# Mutating a minibinder against a 4Fe-4S ferredoxin-type protein

The target was a 4Fe-4S ferredoxin-type domain-containing protein, and the starting design was a 69-residue minibinder. Every structure and effect reported here came from computational prediction, and none was measured.

Target: MIRAMNLRLVYRPEHVKKPILAEVVLRKKVRLNILDAKVNGQKGELIVSVPLDGEQLKDLIKAFEAEGVAVETLPRIVEIDREKCTSCGACISPCPVSALAFDPSYNLQLDESRCVGCRVCVDACPLRAIKMA

Starting design: SYNLTITLTGDGGELMAVEILAVMVVKAREEGDPDFDVDLARQAAEQFLQSDDEDVRKLAQRILDILSS

Here is the predicted structure of the unmutated complex.
Amino acid sequence: MIRAMNLRLVYRPEHVKKPILAEVVLRKKVRLNILDAKVNGQKGELIVSVPLDGEQLKDLIKAFEAEGVAVETLPRIVEIDREKCTSCGACISPCPVSALAFDPSYNLQLDESRCVGCRVCVDACPLRAIKMA
Amino acid sequence: SYNLTITLTGDGGELMAVEILAVMVVKAREEGDPDFDVDLARQAAEQFLQSDDEDVRKLAQRILDILSS
Repeated sequence: MIRAMNLRLVYRPEHVKKPILAEVVLRKKVRLNILDAKVNGQKGELIVSVPLDGEQLKDLIKAFEAEGVAVETLPRIVEIDREKCTSCGACISPCPVSALAFDPSYNLQLDESRCVGCRVCVDACPLRAIKMA
Repeated sequence: SYNLTITLTGDGGELMAVEILAVMVVKAREEGDPDFDVDLARQAAEQFLQSDDEDVRKLAQRILDILSS
């Protein structure tokens, strides 16, 4: 079972008018979900999810970079260091997809199906109890 | 489910729109999605064939070729 990996793709103005996304997807036959897309004639930023890891993921990243698109890996899953977590709740409201909540025992839980790996919770935790996995 | 946010404006917007269609078609083909509406995707690609942008027209034709295979 391969976890989906989230990637941030950043287009420079000279690349926005080229069919880079489609050419890469068509050539590699990759199943790609678009989670967010902000594109105009001056810039582009996409957040996408792919069911790839290891060498297949590296190969996909290289294909985008070869076209001049900057790629940032956004791991979907964060890890909670329960030794450091004090259940303060600081990470809950900043999460843009509401993937973090307390269970009935007041333990912080991650809904993996909602997490997009944006790192907001990592920065929000005052005790640095959340890390990218 | 979460909200998909797509903001496409300016000269790059039409090209990205047809690129998104290509992504959806590839995904549906690789997953074998029986609920994917091939006729709707074909109609959308055919509309892109009317574009003034050569890259849009070329990509639309590639989508149509995929849908016919």

Binder residues 5 to 9 ran alongside a target strand, making backbone hydrogen bonds to its Ala37 and Val39. The binder's first helix lay across a largely hydrophobic patch that included target Leu21, Val25 and Ile34, with salt bridges around the rim.

Each step mutated the parent sequence, meaning the best design so far. Residues belong to the binder unless marked as the target's.

## Step 1

Thr9Ile + Glu19Ile + Val23Tyr changed a strand residue paired with target Val39, a glutamate hydrogen-bonded to the backbone of target residues 20 to 22, and a valine in the hydrophobic patch. With these in place, predicted binding fell sharply, and no reliable pose emerged. Isoleucine cannot make those side-chain hydrogen bonds, and tyrosine may have been too large.

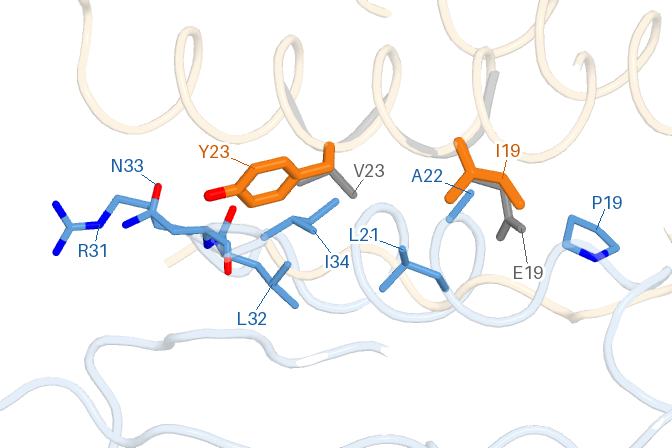
Val23Tyr and Glu19Ile overlaid on the parent's pose near target Leu21, Ala22 and Ile34, with old side chains gray, new ones orange and target residues blue. Here and below, any dashes link polar atoms that lie close in one sampled model; only those that persist from model to model count as bonds in the text.

## Step 2

Leu4Arg + Val23Gln + Arg62Lys replaced residues touching target Leu35, the patch, and target Glu23 and Leu26, respectively. They left the predicted hold much looser, with the pose uncertain. Burying a polar glutamine was one plausible cost.

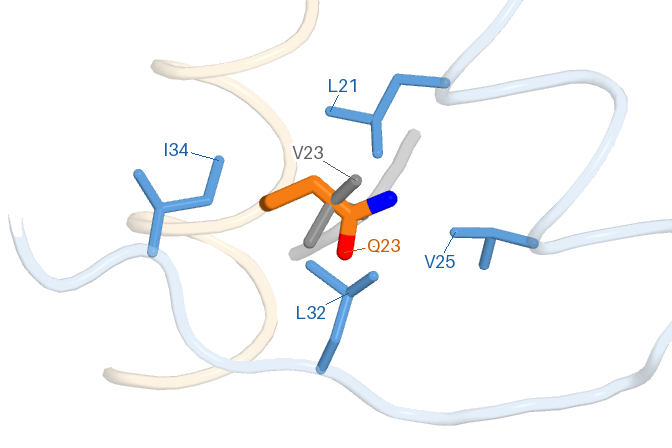
Val23Gln among target Leu21, Val25, Leu32 and Ile34.

## Step 3

Leu15Asp + Met16Ile + Glu19Tyr removed a leucine lying along target residues 17 to 19, a methionine reaching target Val39 and Leu46, and the backbone-binding glutamate. The binder was expected to bind far less tightly and could not be placed reliably. Glu19 sat at the start of a target helix, where a carboxylate suits exposed backbone NH groups, and tyrosine probably could not replace that cap.

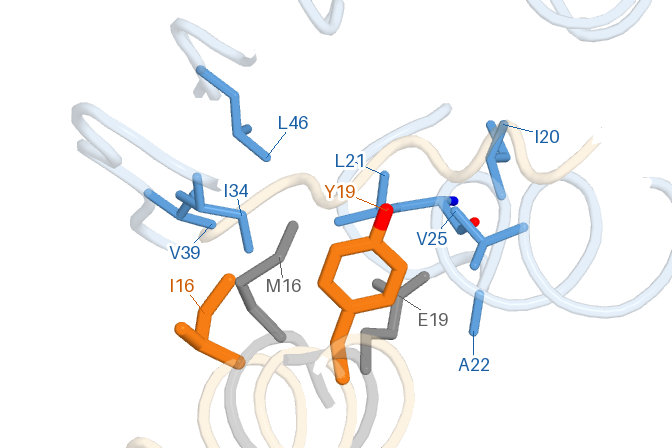
Glu19Tyr and Met16Ile overlaid on the parent's pose near target Ile20, Leu21, Val39 and Leu46.

## Step 4

Asp11Ala + Leu15Gln + Ile20Ala altered a salt bridge to target Lys17, the leucine beside it, and a contact with target Ile34. This was a large predicted loss for binding, leaving no dependable pose. Giving up two hydrophobic side chains may have cost too much packing.

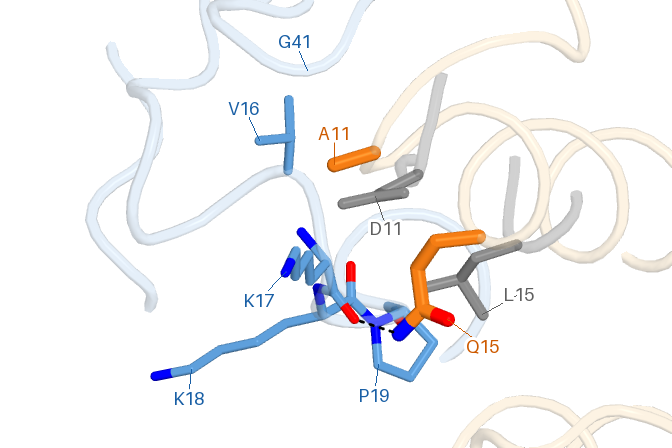
Leu15Gln and Asp11Ala beside target Lys17, Lys18 and Pro19.

## Step 5

Thr7Ala + Val23Ile + Glu31Arg changed a strand residue paired with target Ala37 and Val39, the patch valine, and the salt-bridge partner of target Arg31. The modelled interaction was far weaker than the parent's, and its geometry was unresolved. Repulsion between the two arginines may have contributed.

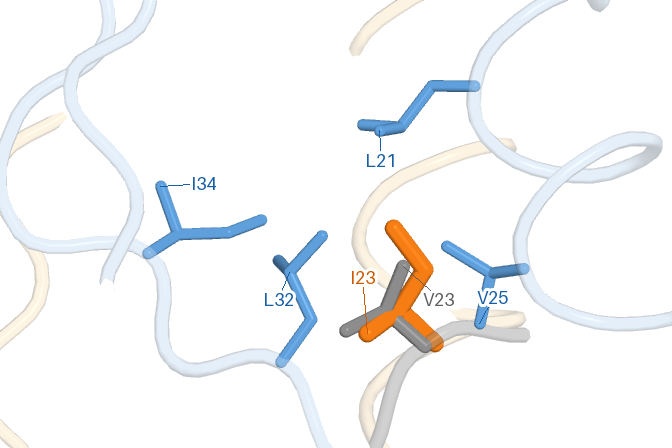
Val23Ile facing target Leu21, Val25, Leu32 and Ile34.

## Step 6

Leu4Pro changed a loop residue resting against target Leu35. Predicted binding rose sharply, and this became the parent sequence. Proline touched the same leucine, so its contacts did not explain the gain. It may have stiffened the approach to the binder's strand.

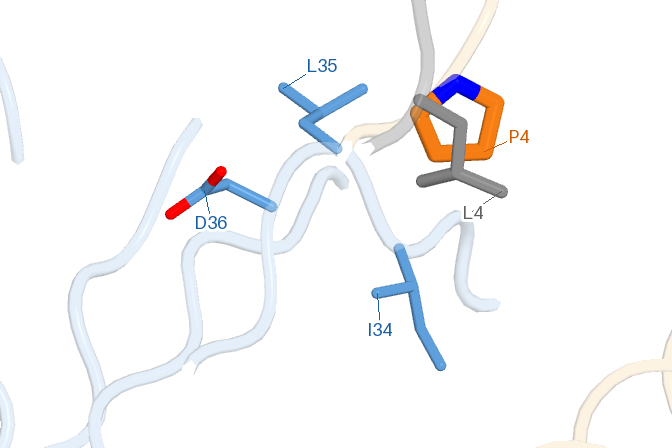
Leu4Pro beside target Ile34, Leu35 and Asp36.

## Step 7

Gly10His + Gly12Met + Glu31Ile replaced two loop glycines that grazed target Gly41, Val16 and Val39, plus the partner of target Arg31. The predicted hold became much looser, with no trustworthy pose. The loop may have needed glycine's flexibility, and isoleucine could not form the salt bridge.

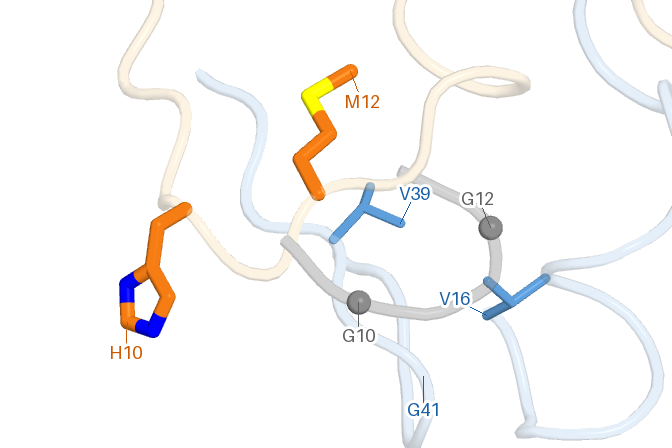
Gly12Met and Gly10His overlaid on the parent's pose near target Val16, Val39 and Gly41.

## Step 8

Thr5Asn + Thr9Glu + Asp11Glu changed residues whose backbones bonded to target Leu35 and Ala37, Val39, and Gly41, respectively. Asp11 also paired with target Lys17. The binder was expected to bind more tightly, and all three were carried forward. These contacts persisted except the bond to target Leu35, and Arg62 gained contact with target Leu26. Added negative charge near target lysines may have helped, though the contacts showed no clear cause.

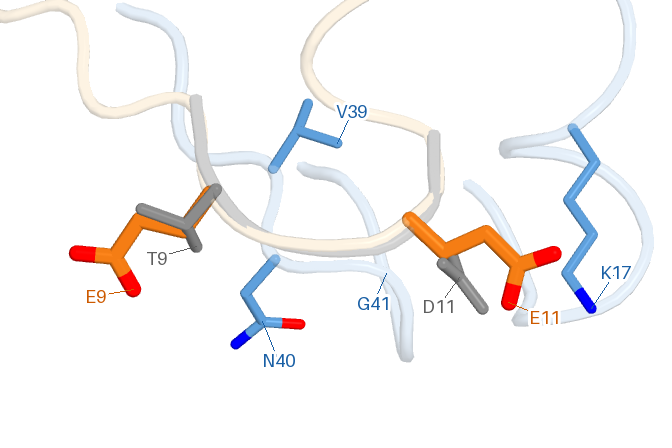
Asp11Glu and Thr9Glu near target Lys17, Val39, Asn40 and Gly41.

## Step 9

Glu11Leu + Met16Leu + Lys27Tyr + Arg62Phe altered contacts with target Lys17, the cluster of target Tyr11, Val39 and Leu46, target Asn33, and target Leu26, respectively. This was a large predicted loss. Leu11 let go of target Lys17, Leu16 traded target Leu46 for Leu21, and Val26 lost target Val25 and Lys29. Tyr27 added target Leu32, but the rearranged helix probably fitted less well.

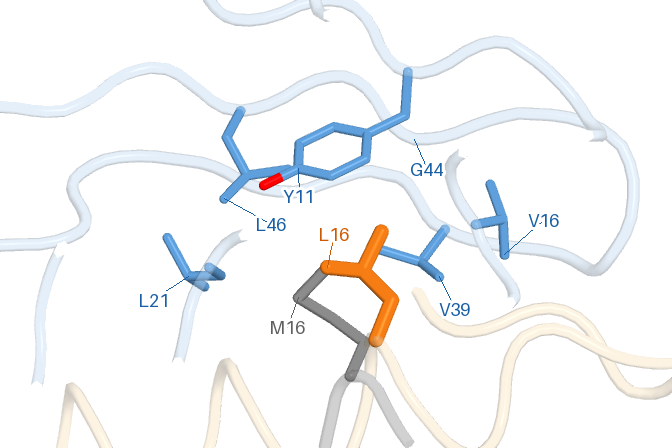
Met16Leu among target Tyr11, Leu21, Val39 and Leu46.

## Step 10

Ala22Leu enlarged a residue that only brushed target Ala22. The modelled interaction roughly matched that of the parent, which was retained. Leucine reached target Ala22 and Leu26, but Val26 lost its contacts with target Val25, Leu26 and Lys29, so the changes may have cancelled.

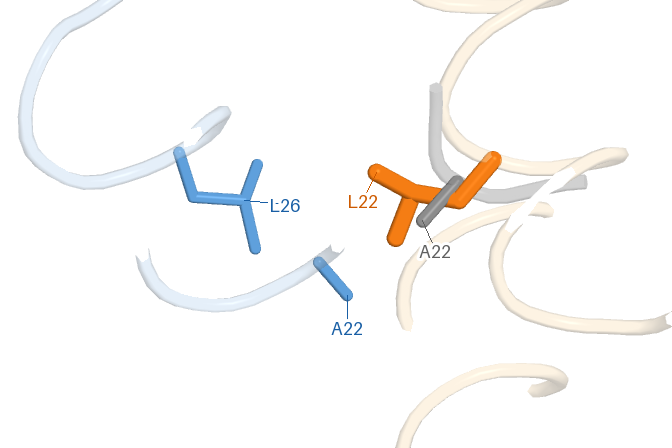
Ala22Leu beside target Ala22 and Leu26.

## Step 11

Ile6Leu + Thr7Glu + Glu11Pro + Asp52Lys changed two strand residues at target Ala37, the partner of target Lys17, and a residue with no lasting contact. Predicted binding stayed about level, and the parent was kept. The strand pairing survived and Glu7 touched target Lys38, while Pro11 lost all steady contact. The Lys17 salt bridge was apparently dispensable, or its loss was offset.

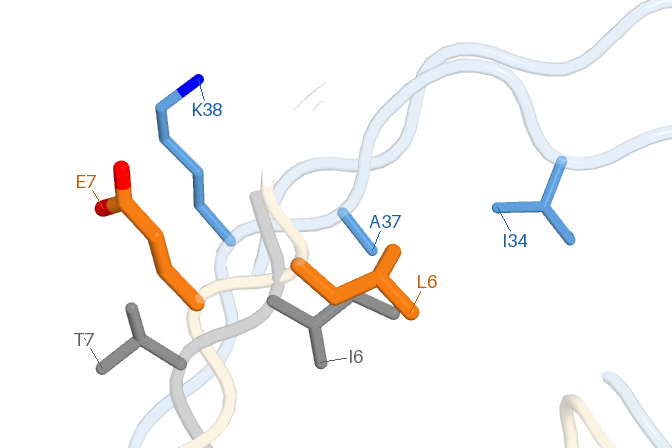
Thr7Glu and Ile6Leu near target Ile34, Ala37 and Lys38.

## Step 12

Thr7Leu + Glu19Lys + Glu30His + Leu59Ile replaced a pairing strand residue, the capping glutamate, and residues touching target Lys29 and Arg31, and target Ala22. They left the predicted hold far looser and the pose undetermined. Lysine's positive charge likely suited the start of the target helix poorly.

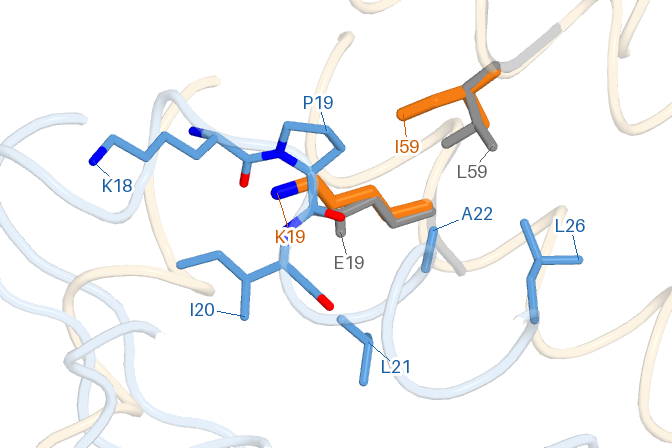
Glu19Lys and Leu59Ile overlaid on the parent's pose near target Pro19, Ile20, Leu21 and Ala22.

## Step 13

Ala22Leu + Val26Tyr + Leu40Arg + Asp55Tyr changed the alanine near target Ala22, the valine against target Val25, Leu26 and Lys29, a noncontacting leucine, and an aspartate skimming target Lys17 and Pro19. The binder was expected to bind more tightly and became the parent sequence.

Leu22 again reached target Ala22 and Leu26, but this time Tyr26 kept the contacts that valine had lost in step 10. Tyr55 settled against target Pro19, and Arg40 stayed clear. Since Ala22Leu alone was neutral, the gain probably needed its companions, perhaps the long reach of the tyrosines.

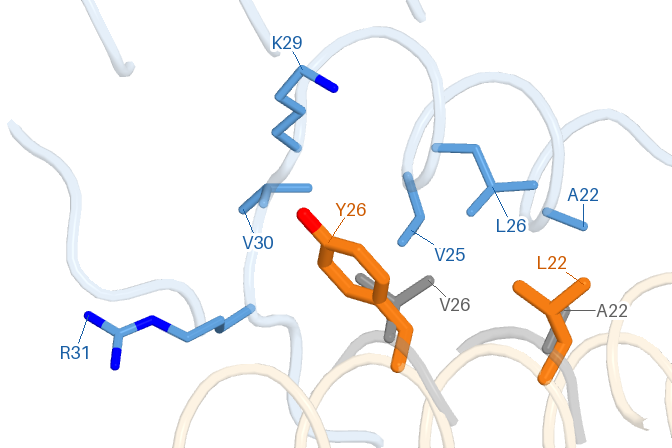
Val26Tyr and Ala22Leu against target Ala22, Val25, Leu26 and Lys29.

## Step 14

Asn3Tyr + Gly12Trp + Val23Ile changed a residue glancing off target Asp36 and Pro96, the glycine near target Val16, and the patch valine. This was a large predicted loss. Ile23 kept valine's partners, and Trp12 met target Val16, Lys17, Asn40 and Gly41. However, Glu11 no longer lay against target Lys17, nor Tyr26 against target Val25, suggesting that added bulk displaced neighbors.

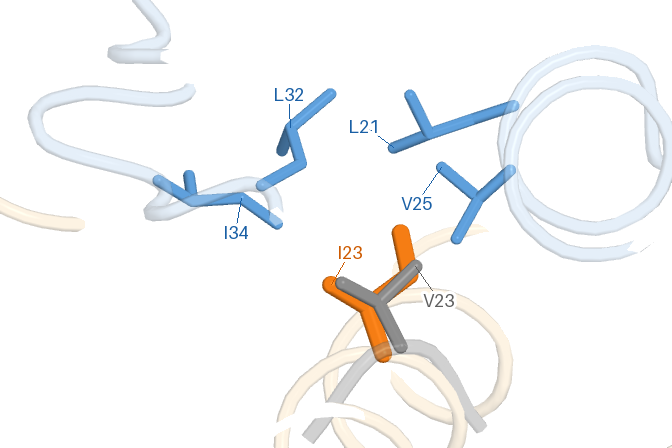
Val23Ile amid target Leu21, Val25, Leu32 and Ile34.

## Step 15

Asn3Asp changed only the residue glancing off target Asp36 and Pro96. The modelled interaction about matched the parent's, and the mutation was not kept. Aspartate made no lasting contact, suggesting a peripheral position.

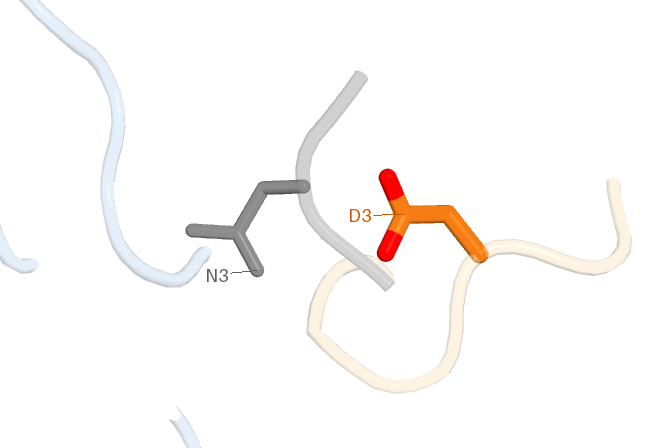
Asn3Asp, with the old binder overlaid on the new pose and no target residue close enough to draw.

## Step 16

Asn5Thr + Glu9Ser + Glu11Asp + Tyr26Val altered residues bonded to target Ala37, Val39, and Lys17 and Gly41, plus the tyrosine over the target helix. Predicted binding fell steeply. Strand pairing held, but Asp11 kept only its salt bridge and Val26 just brushed target Leu26. As in step 10, valine seemed too short beside Leu22, although its effect was not isolated.

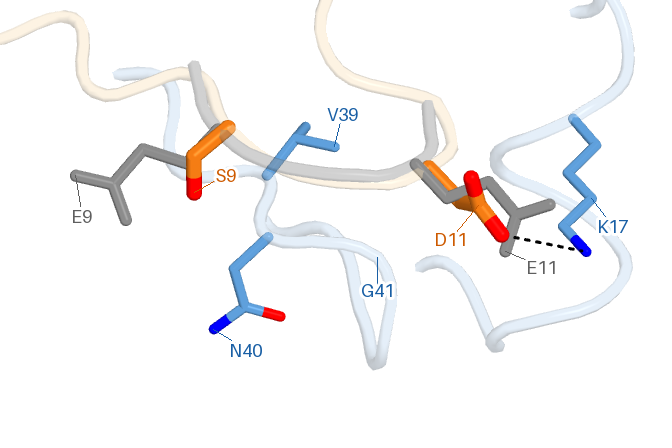
Glu11Asp and Glu9Ser near target Lys17, Val39, Asn40 and Gly41.

## Step 17

Ile20Met + Val23Leu + Glu30Arg replaced residues touching target Ile34, the patch, and target Arg31. They left the predicted hold much looser. Met20 kept its partner, but Leu23 exchanged target Leu32 and Ile34 for Ala22 and Leu26. Arg30 lost contact, Glu11 lost target Lys17, and Glu19 stopped resting against target Leu21. A shifted helix and charge repulsion were plausible causes.

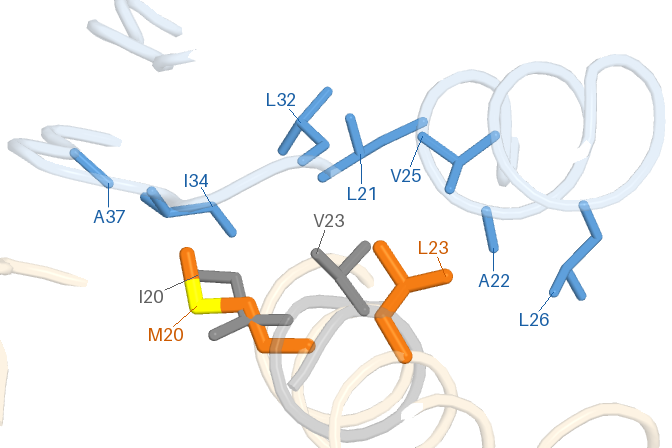
Val23Leu and Ile20Met near target Leu21, Val25, Leu32 and Ile34.

## The final design

The best design came from step 13 and carried Leu4Pro + Thr5Asn + Thr9Glu + Asp11Glu + Ala22Leu + Val26Tyr + Leu40Arg + Asp55Tyr. It was predicted to bind far better than the start, with a confidently modelled interface.

Final design: SYNPNITLEGEGGELMAVEILLVMVYKAREEGDPDFDVDRARQAAEQFLQSDDEYVRKLAQRILDILSS

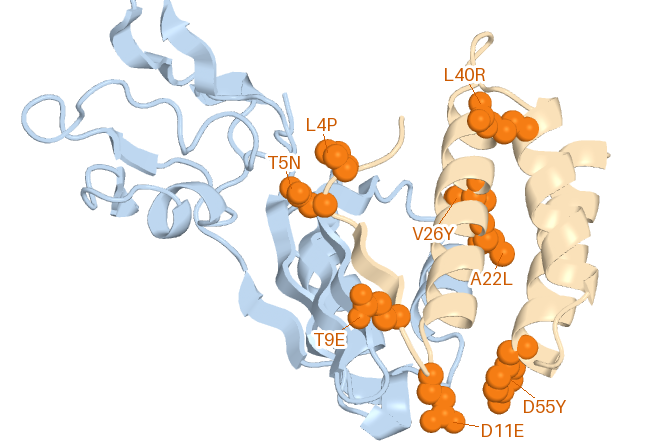
The final complex, with the target pale blue, the binder pale orange and side chains that differ from the start as orange spheres.

## What the predictions favor

The predictions favored a strand paired with target Ala37 and Val39, tolerant of several side chains and preceded by Pro4, the only mutation to give a gain alone. The helix appeared to need a capping Glu19, a compact Val23, and hydrophobic Leu15, Met16 and Ile20. At the rim, Leu22 with Tyr26 covered the target helix, Tyr55 met target Pro19, and acidic residues 30 and 31 suited target Arg31. Glu11 suited target Lys17 but seemed replaceable.

The changes to avoid were replacing Glu19, enlarging Val23, adding bulk at Gly12, and putting positive charge opposite target Arg31. Each accompanied large predicted losses, but always alongside other mutations, so their individual costs remained inferences.